The target is a helix-turn-helix transcriptional regulator from Bacillaceae.

Target sequence: MKVIRYHYNPNQLMIDLRKERDMTQQQLADELSVSQTMVAEVEAGRKQFNEEKQESIAYILGATAKELFPERIDRRRVNFKNKYQNN

Starting nanobody, numbered sequentially along the chain: EVQLQASGGGFVQPGGSLRLSCAASGYPYSLYNVGWFRQAPGKEREFVSAIIGVTGEKTYYADSVKGRFTISRDNSKNTVYLQMNSLRAEDTATYYCAPARRLRGVVSPVSDDYWGQGTQVTVSS

In silico complex, binder last:
């Protein structure tokens, strides 16, 4: 399964923009009417918001939805060994 | 697509004051991250001021306007204001408001596609 061989890439732009606004994941979740866990999972690259939520978060964070959530997720598989060398 | 409209420009003497308004229509989050930019004839567009953030409002100013200009937001009127005091001839420009962001210490427009009409500020005796 994916857990054995892969690590998801974080959505670093989302994380950086949120932190630049001094927002916690909970504060962002409250604005979107979603759980903090959902925000954490999306930032980790494990889940995705629907299109409506993507537009909302883009406005909140000061970005376009296209740059925050590219139509094709290009999060590559990360070999399990690379986990320890990816620094 | 969010539309931001700048207004409130005019002619003013050096040392005078003006208040510019940036009104948003439609989407309620459009005021969370707004910047003012200006362009004088023959010069590049430059950053003036920005208001950034949802709850912990952060304001930023170009060095040339610090202490003279104040940016503020009134969510009940869906409007961002730029209070310009102690105006100088070099403040003469067309002023624009646009969605803005701060990332890695730099304030910039979110996209070059958001420039609407500006409002002219002319400081002359």
């Amino acid at each position: 399964m994916k857990v054995i061989r892969y690590h998801y890439n974080p959505n670093q732009l989302m994380i950086d923009l949120r932190k630049e606004r001094d927002m916690t994941q909970q504060q962002l979740a409250d604005e979107l009417s979603v759980s903090q866990t959902m925000v954490a999972e999306v930032e980790a690259g494990r889940k995705q918001f629907n299109e409506e939520k993507q537009e909302s978060i883009a406005y909140i964070l000061g970005a376009t939805a296209k740059e925050l959530f590219p139509e094709r997720i290009d999060r590559r598989r990360v070999n399990f060994k690379n986990k320890y060398q990816n620094n | 697509e969010v539309q931001l409209q700048a207004s409130g420009g005019g002619f003013v003497q050096p040392g005078g004051s003006l208040r510019l308004s940036c009104a948003a229509s439609g989407y309620p989050y459009s005021l969370y991250n707004v910047g003012w930019f200006r362009q004088a004839p023959g010069k590049e567009r430059e950053f003036v001021s920005a208001i950034i953030g949802v709850t912990g409002e952060k304001t930023y100013y170009a060095d040339s306007v610090k202490g003279r200009f104040t940016i503020s937001r009134d969510n009940s009127k869906n409007t961002v204001y730029l209070q310009m005091n102690s105006l100088r001839a070099e403040d003469t420009a067309t002023y624009y408001c646009a969605p803005a962001r701060r990332l890695r210490g730099v304030v910039s427009p979110v996209s070059d596609d958001y420039w609407g009409q500006g409002t002219q500020v002319t400081v002359s005796s």

Every structure here is modelled, and every binding outcome is a prediction drawn from the modelled interface rather than a measurement.

Incorporating Val54Gly and Ser108Thr is predicted to boost affinity. In the binder's CDR2, Val54 rests against target Met23 and Glu31, and glycine gives up that contact, while position 108 in CDR3 has no lasting contact either way. CDR1 also adjusts: the Ser30 backbone gains a hydrogen bond to target Tyr59, as Tyr27 leaves that ring and Tyr29 loses its bond to the target's Glu31 backbone. These contacts do not readily explain the gain. The mutant becomes the parent sequence, on which further changes are made.

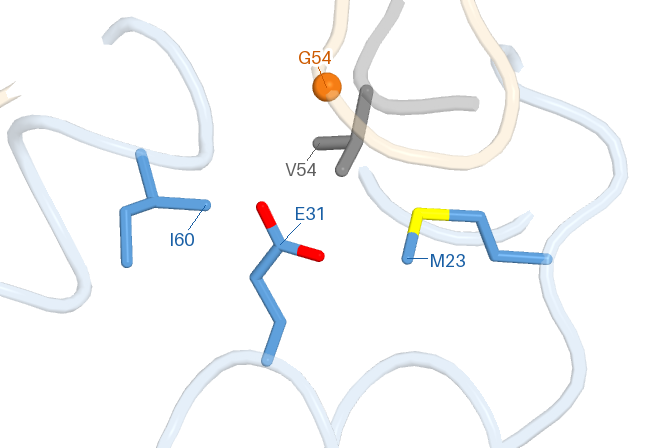
Val54Gly near target Met23, Glu31 and Ile60, with the old side chain in gray, the new residue in orange and target residues in blue. These views use one predicted model apiece and draw its polar contacts as dashes; the discussion ignores those that don't recur across predictions.

For Tyr32Val, Ile52Asp and Thr55Val together, the prediction is weaker binding than the parent sequence. Binder Tyr32 and Thr55 both hydrogen-bond to target Glu31, which valine side chains cannot do. Ile52 lies against target Arg21, and aspartate fails to hold that contact despite its complementary charge. Any of these losses could contribute, and the parent sequence stays.

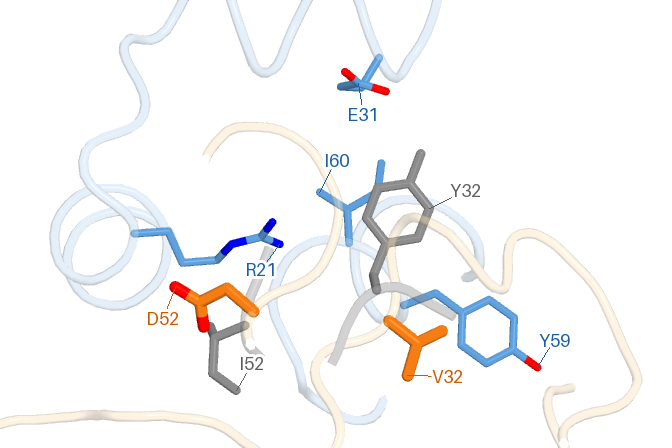
Tyr32Val and Ile52Asp with target Arg21, Glu31, Tyr59 and Ile60.

My read on Tyr32Val with Arg102Tyr is a large loss in predicted affinity. The mutant has no reliable binding arrangement, so only the old contacts can guide us. Binder Tyr32 bonds to target Glu31 and leans on Ile60, while Arg102 in CDR3 forms a salt bridge with target Glu20. Removing polar anchors from both loops, with nothing in exchange, may be too costly.

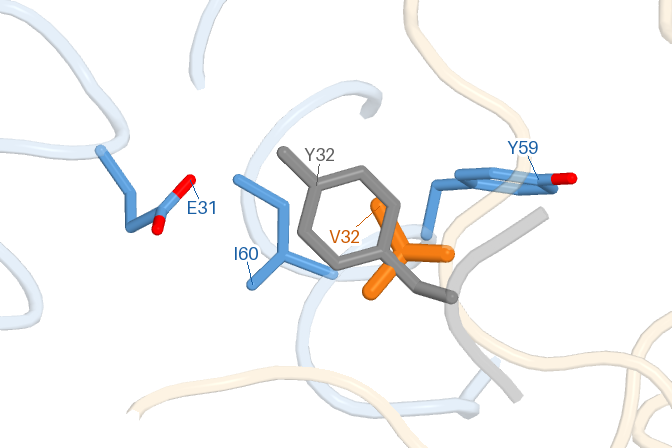
Tyr32Val beside target Glu31, Tyr59 and Ile60.

Introducing Gly54Ala, Gly56Thr and Ala100Arg is expected to reduce affinity sharply, and no convincing complex emerges. The original residues contribute little directly: Gly54 has no stable contact, Gly56 grazes target Arg21, and Ala100 grazes target Gly62. Every replacement is larger, so crowding or altered loop shape is plausible, although no single change can be blamed.

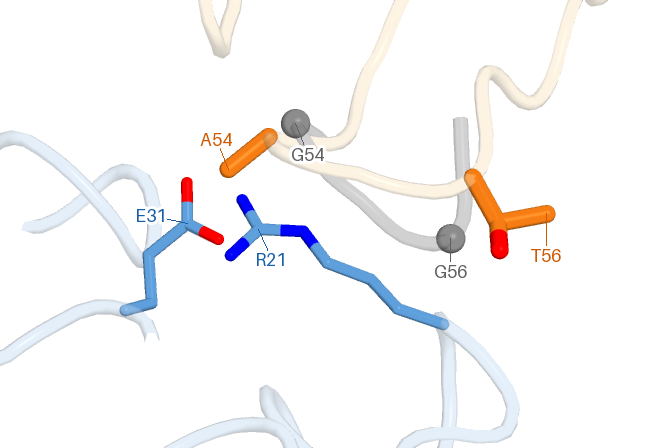
Gly54Ala and Gly56Thr laid onto the parent's pose, near target Arg21 and Glu31.

With Arg101Tyr and Arg102His, modelled binding is greatly weakened relative to the parent sequence. These CDR3 arginines form salt bridges with target Glu67 and Glu20, respectively. Tyrosine is neutral and histidine is mostly so, which suggests that lost charge pairing is why this mutant cannot be placed with confidence.

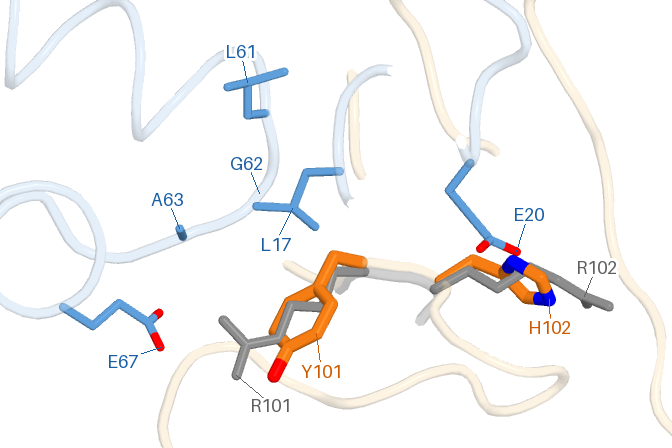
Arg101Tyr and Arg102His laid onto the parent's pose, with target Leu17, Glu20, Gly62 and Glu67.

Tyr32Val, Thr55Ser and Arg102Tyr together read as a gain in predicted affinity. Binder position 55 trades its hydrogen bond to target Glu31 for a hold on the Arg21 and Asp22 backbone, where a target helix runs into a loop. Binder Val32 only brushes the target, and Tyr102 gives up the Glu20 salt bridge while its backbone bonds to target Arg21.

Tyr32Val and Arg102Tyr fare badly as a pair on the same parent, so Thr55Ser is what makes the difference here. Serine lacks threonine's methyl group and may let CDR2 settle closer to the target backbone. All three changes enter the parent sequence.

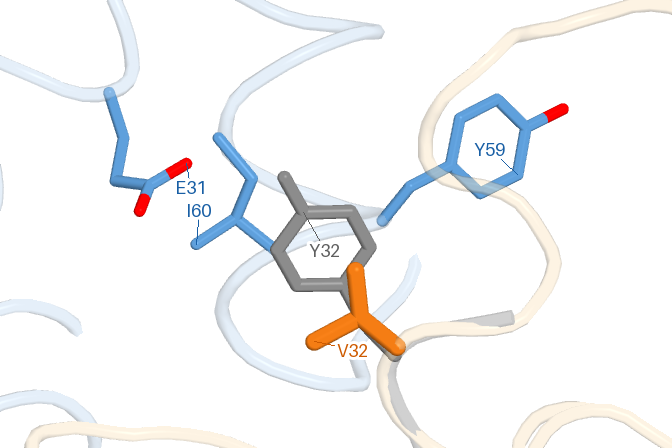
Tyr32Val shown with target Glu31, Tyr59 and Ile60.

Incorporating Tyr27Asn and Arg101Asn is predicted to reduce affinity. Binder Tyr27 bonds to the target's Glu52 backbone and lies along its Glu55 and Tyr59, whereas asparagine keeps only the Tyr59 contact. Binder Asn101 touches target Gly62 but cannot replace the salt bridge to Glu67. Both shorter side chains appear to give up more than they recover.

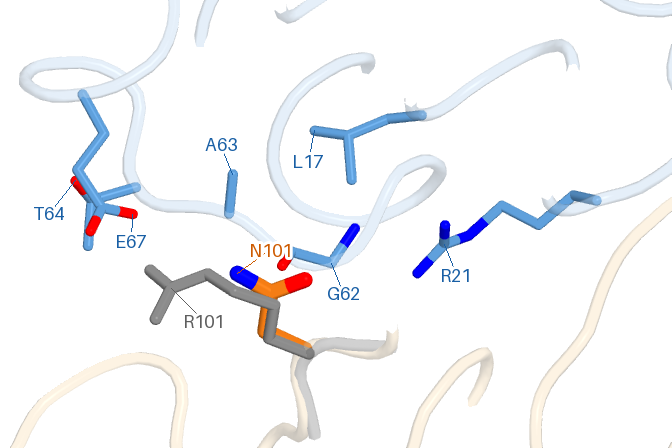
Arg101Asn among target Leu17, Gly62, Ala63 and Glu67.

The call on Asn33Phe with Arg101Asn is much weaker predicted binding, with no dependable placement on the target. In the parent sequence, Asn33 hydrogen-bonds to the backbone of target Tyr59 and Ile60 and sits against Gly62, at the end of a helix. Phenylalanine is bulkier and has no polar group to offer there. The mutant also removes the charge that pairs with target Glu67.

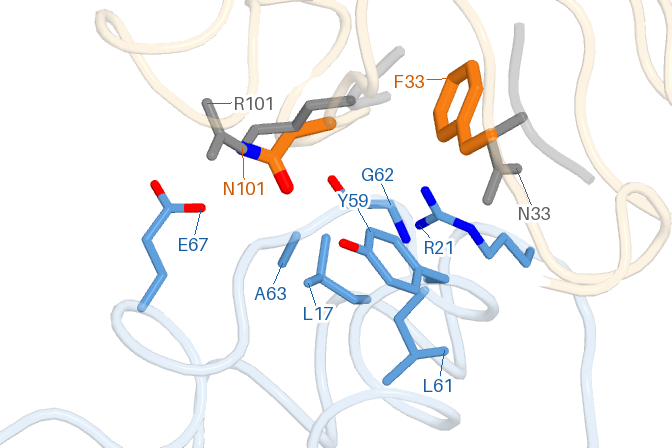
Asn33Phe and Arg101Asn with target Tyr59, Leu61, Gly62 and Glu67.

I read Tyr27Ala with Asn33Phe as a large loss in computed affinity. Alanine removes the binder ring that lies along target Glu55 and Tyr59, phenylalanine removes the amide that bonds to the target backbone, and the complex is again uncertain. Asn33Phe is common to this mutant and the previous one, making it a likely cause, though it is never tested alone.

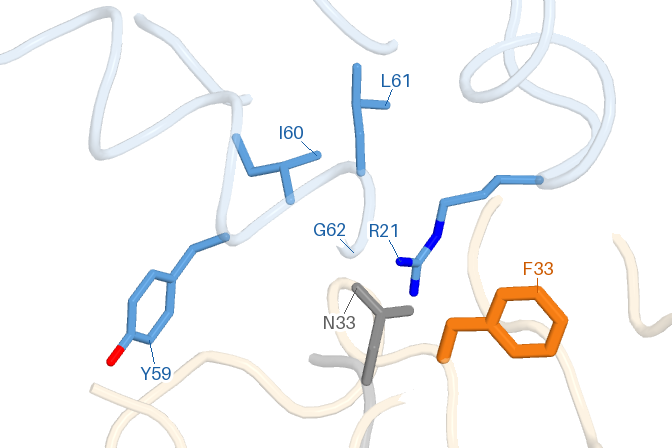
Asn33Phe beside target Tyr59, Ile60, Leu61 and Gly62.

Making the changes Tyr27Thr and Asn33Gln is expected to lower affinity. Binder Thr27 loses steady contact, while Gln33 keeps the bond to the target's Ile60 backbone but not the contacts with Tyr59 and Gly62. Nearby, binder Tyr29 lets go of target Glu31, Ser56 and Ile60, and new contacts elsewhere apparently do not compensate. Even a slightly longer amide may fit this site less well, although the missing ring could matter as much.

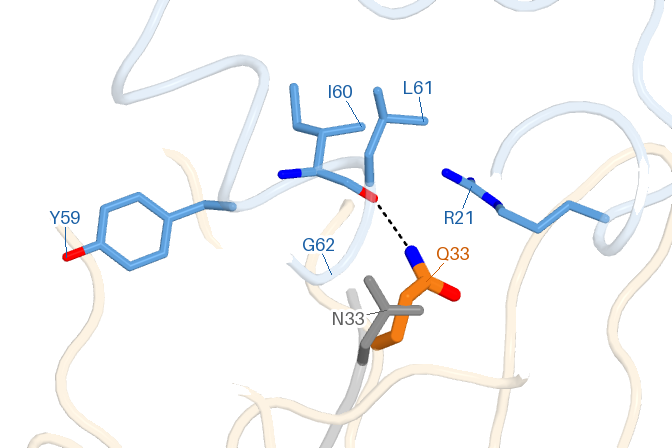
Asn33Gln near target Tyr59, Ile60 and Gly62.

For Val32Tyr with Leu103Arg, predicted binding improves relative to the parent sequence. The restored binder tyrosine lies against target Glu31 and Ile60, filling space that valine hardly reaches. In CDR3, Arg103 exchanges leucine's packing against target Asp16, Leu17 and Glu20 for a salt bridge to Glu20, although binder Arg104 loses its bridge to Asp16. Better packing in CDR1 and a new positive charge by this acidic helix may both help. Both changes are carried forward.

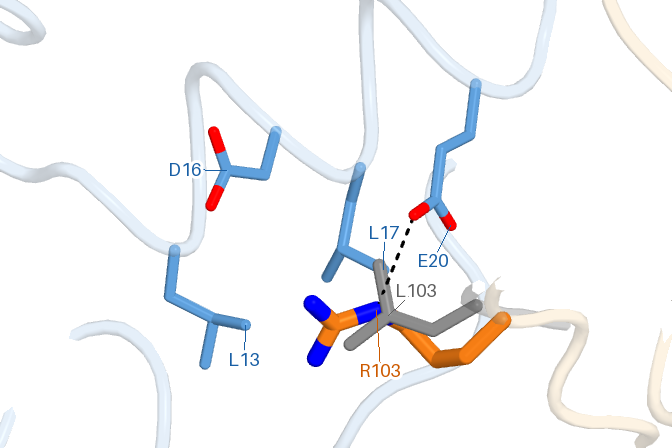
Leu103Arg with target Leu13, Asp16, Leu17 and Glu20.

My read on Gly54Gln with Arg103Glu is a steep fall in predicted affinity. No trustworthy complex is found. Binder Arg103 pairs with target Glu20, so reversing its charge probably turns attraction into repulsion. Glutamine also adds bulk where binder Gly54 just skims target Arg21 and Met23.

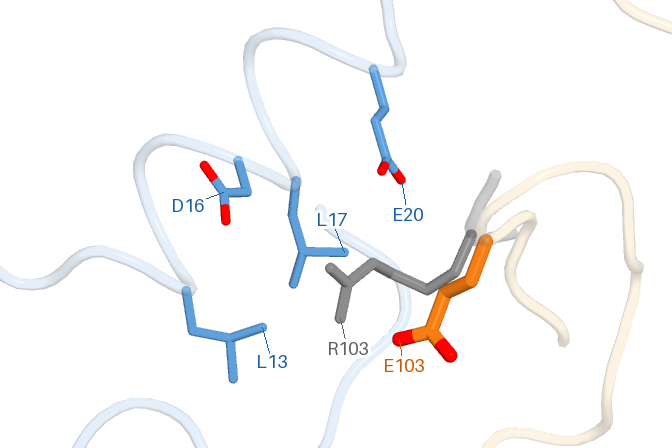
Arg103Glu laid onto the parent's pose, near target Asp16, Leu17 and Glu20.

Incorporating Gly54Val, Tyr102Arg and Arg103Tyr is predicted to reduce affinity greatly. Locally the contacts look reasonable: binder Arg102 takes over the salt bridge to target Glu20, and Tyr103 covers target Leu13, Asp16 and Leu17 and hydrogen-bonds to Asp16. However, binder Val54 finds no steady partner, Tyr27 loses target Ser56, and Tyr29 loses the target's Glu31 backbone. Contacts gained in one loop may come at another's expense, though this does not fully explain so large a drop.

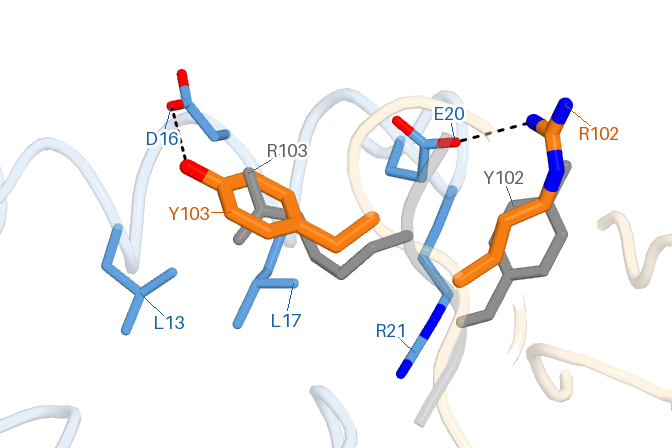
Arg103Tyr and Tyr102Arg with target Leu13, Asp16, Leu17 and Glu20.

With Tyr32Ile and Gly54Lys, computed binding is far weaker than for the parent sequence, and the binder's position is unresolved. Isoleucine probably cannot reproduce the tyrosine's reach across target Glu31 and Ile60. Lysine would also bring a long, positive side chain close to target Arg21. The two effects cannot be separated.

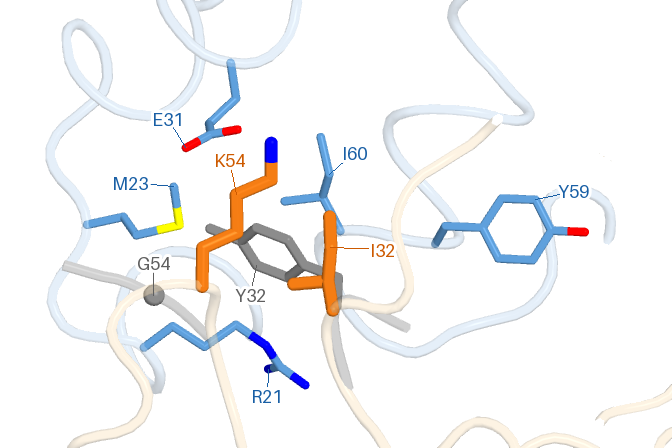
Tyr32Ile and Gly54Lys laid onto the parent's pose, with target Arg21, Met23, Glu31 and Ile60.

Val34Ile, Gly54Ile and Gly56Arg read as a large loss in expected affinity. The new binder residues add little: Ile34 has no steady contact, and Ile54 and Arg56 only brush target Glu31 and Asp22, respectively. More tellingly, binder Ser55 loses its hold on target Arg21 and Asp22. The glycines flanking it may permit the loop shape that those bonds need.

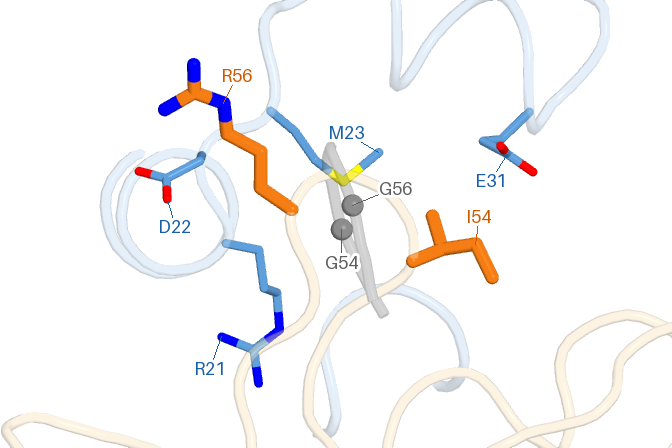
Gly54Ile and Gly56Arg near target Arg21, Asp22, Met23 and Glu31.

Introducing Tyr29Trp, Gly53Gln and Arg101Tyr is predicted to cut affinity severely, leaving no credible bound structure. Binder Tyr29 fits against target Ser56, Tyr59 and Ile60 and bonds to the Glu31 backbone, an arrangement that the larger tryptophan may not match. Arg101Tyr removes the charge facing target Glu67, while the effect of glutamine near target Arg21 is unknown.

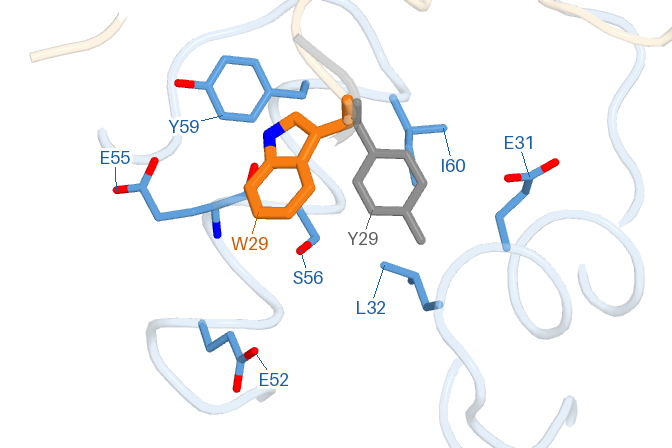
Tyr29Trp laid onto the parent's pose, among target Glu31, Ser56, Tyr59 and Ile60.

The call on Gly56Arg, Arg103Leu and Arg104Asn is weakened predicted binding. Binder Leu103 rests against target Leu17 and Glu20 in place of the salt bridge, the Asn104 backbone bonds to that same glutamate, and Arg56 finds no lasting partner. CDR1 also loses some packing. Taking positive charge away from the target's acidic helix is a plausible cause, and the parent sequence is kept.

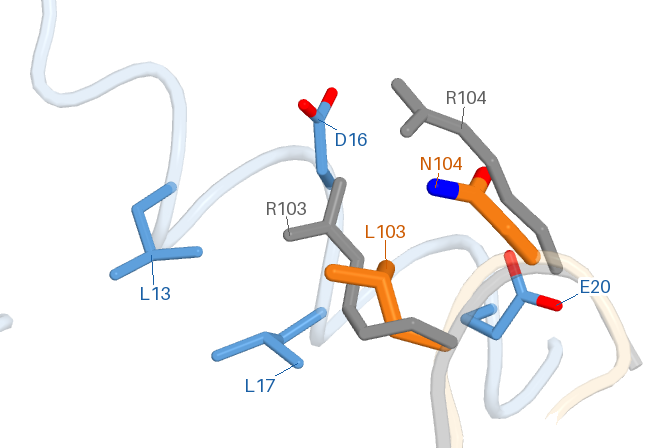
Arg103Leu and Arg104Asn near target Asp16, Leu17 and Glu20, with the parent laid onto the mutant's pose.

I read Gly53His with Ser55Asn as a gain in predicted affinity. Where glycine only grazes target Arg21, binder His53 bonds to it through the backbone, and also lies against and hydrogen-bonds to target Glu31. Binder Asn55 preserves serine's hold on target Arg21 and Asp22 while adding packing and a hydrogen bond with Gln27. Both side chains seem to extend the polar network without disturbing it, and both join the parent sequence.

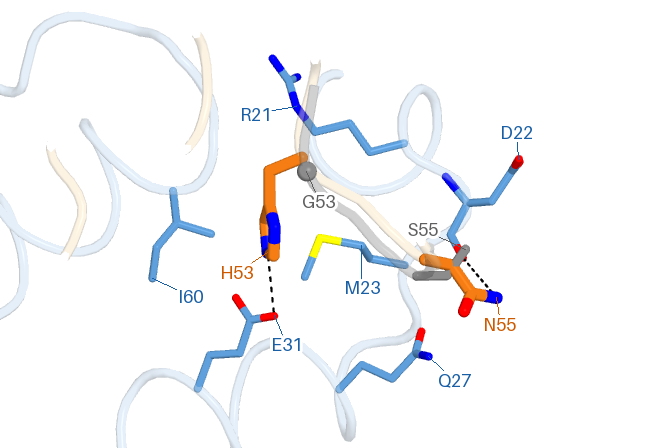
Ser55Asn and Gly53His with target Arg21, Asp22, Gln27 and Glu31.

For His53Glu with Lys58His, modelled binding is much weakened relative to the parent sequence, and no reliable complex results. Glutamate at binder position 53 would face the like charge of target Glu31, and histidine is a poor substitute for Lys58 in its salt bridge with target Asp22. Both changes probably work against this acidic surface, and neither is kept.

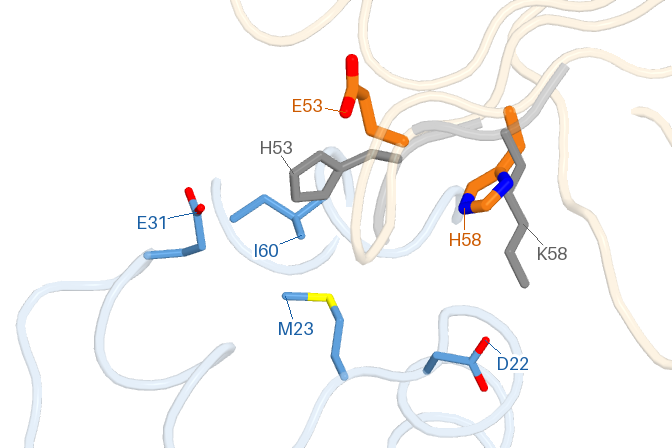
His53Glu and Lys58His near target Asp22, Met23 and Glu31.

The best design is therefore the parent sequence that gains Gly53His and Ser55Asn. Relative to the start, it carries Gly53His, Val54Gly, Thr55Asn, Arg102Tyr, Leu103Arg and Ser108Thr. Its predicted binding is far better, and its interface is modelled with confidence.

Final sequence: EVQLQASGGGFVQPGGSLRLSCAASGYPYSLYNVGWFRQAPGKEREFVSAIIHGNGEKTYYADSVKGRFTISRDNSKNTVYLQMNSLRAEDTATYYCAPARYRRGVVTPVSDDYWGQGTQVTVSS

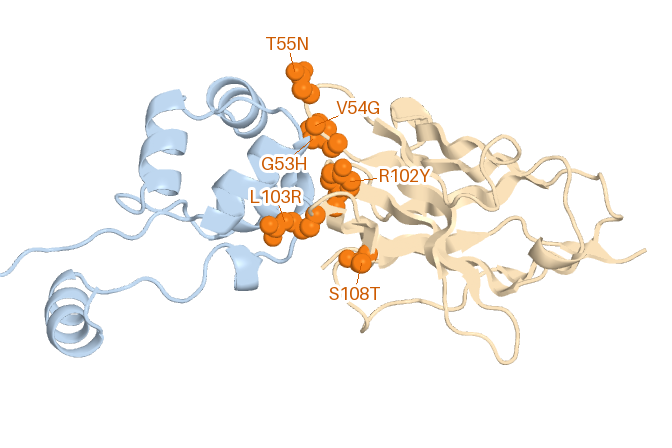
The final complex, with the target in pale blue, the binder in pale orange and side chains that differ from the start as orange spheres.

The predictions favor a binder that meets this target's acidic residues with positive charge: Arg103 for target Asp16 and Glu20, Arg101 for target Glu67, and Lys58 for target Asp22. Around target Tyr59 and Ile60, they favor packing by tyrosines at binder positions 27, 29 and 32, supported by framework Val2. The compact amide of binder Asn33 suits the backbone at the end of that helix, and binder Val110 covers target Gly62 and Ala63 just beyond it.

In CDR2, the favored residues are hydrogen-bonding His53 and Asn55, which between them reach target Arg21, Asp22, Gln27 and Glu31. Binder Ile52 supplies packing against target Arg21, and glycines at 54 and 56 probably give the loop the freedom it needs.

Because the changes come in groups, the cautions are inferences. The predictions disfavor acidic residues at binder positions 53 and 103, neutral replacements for Arg101, smaller residues at 27, larger ones at 33, and added side chains at 54 and 56.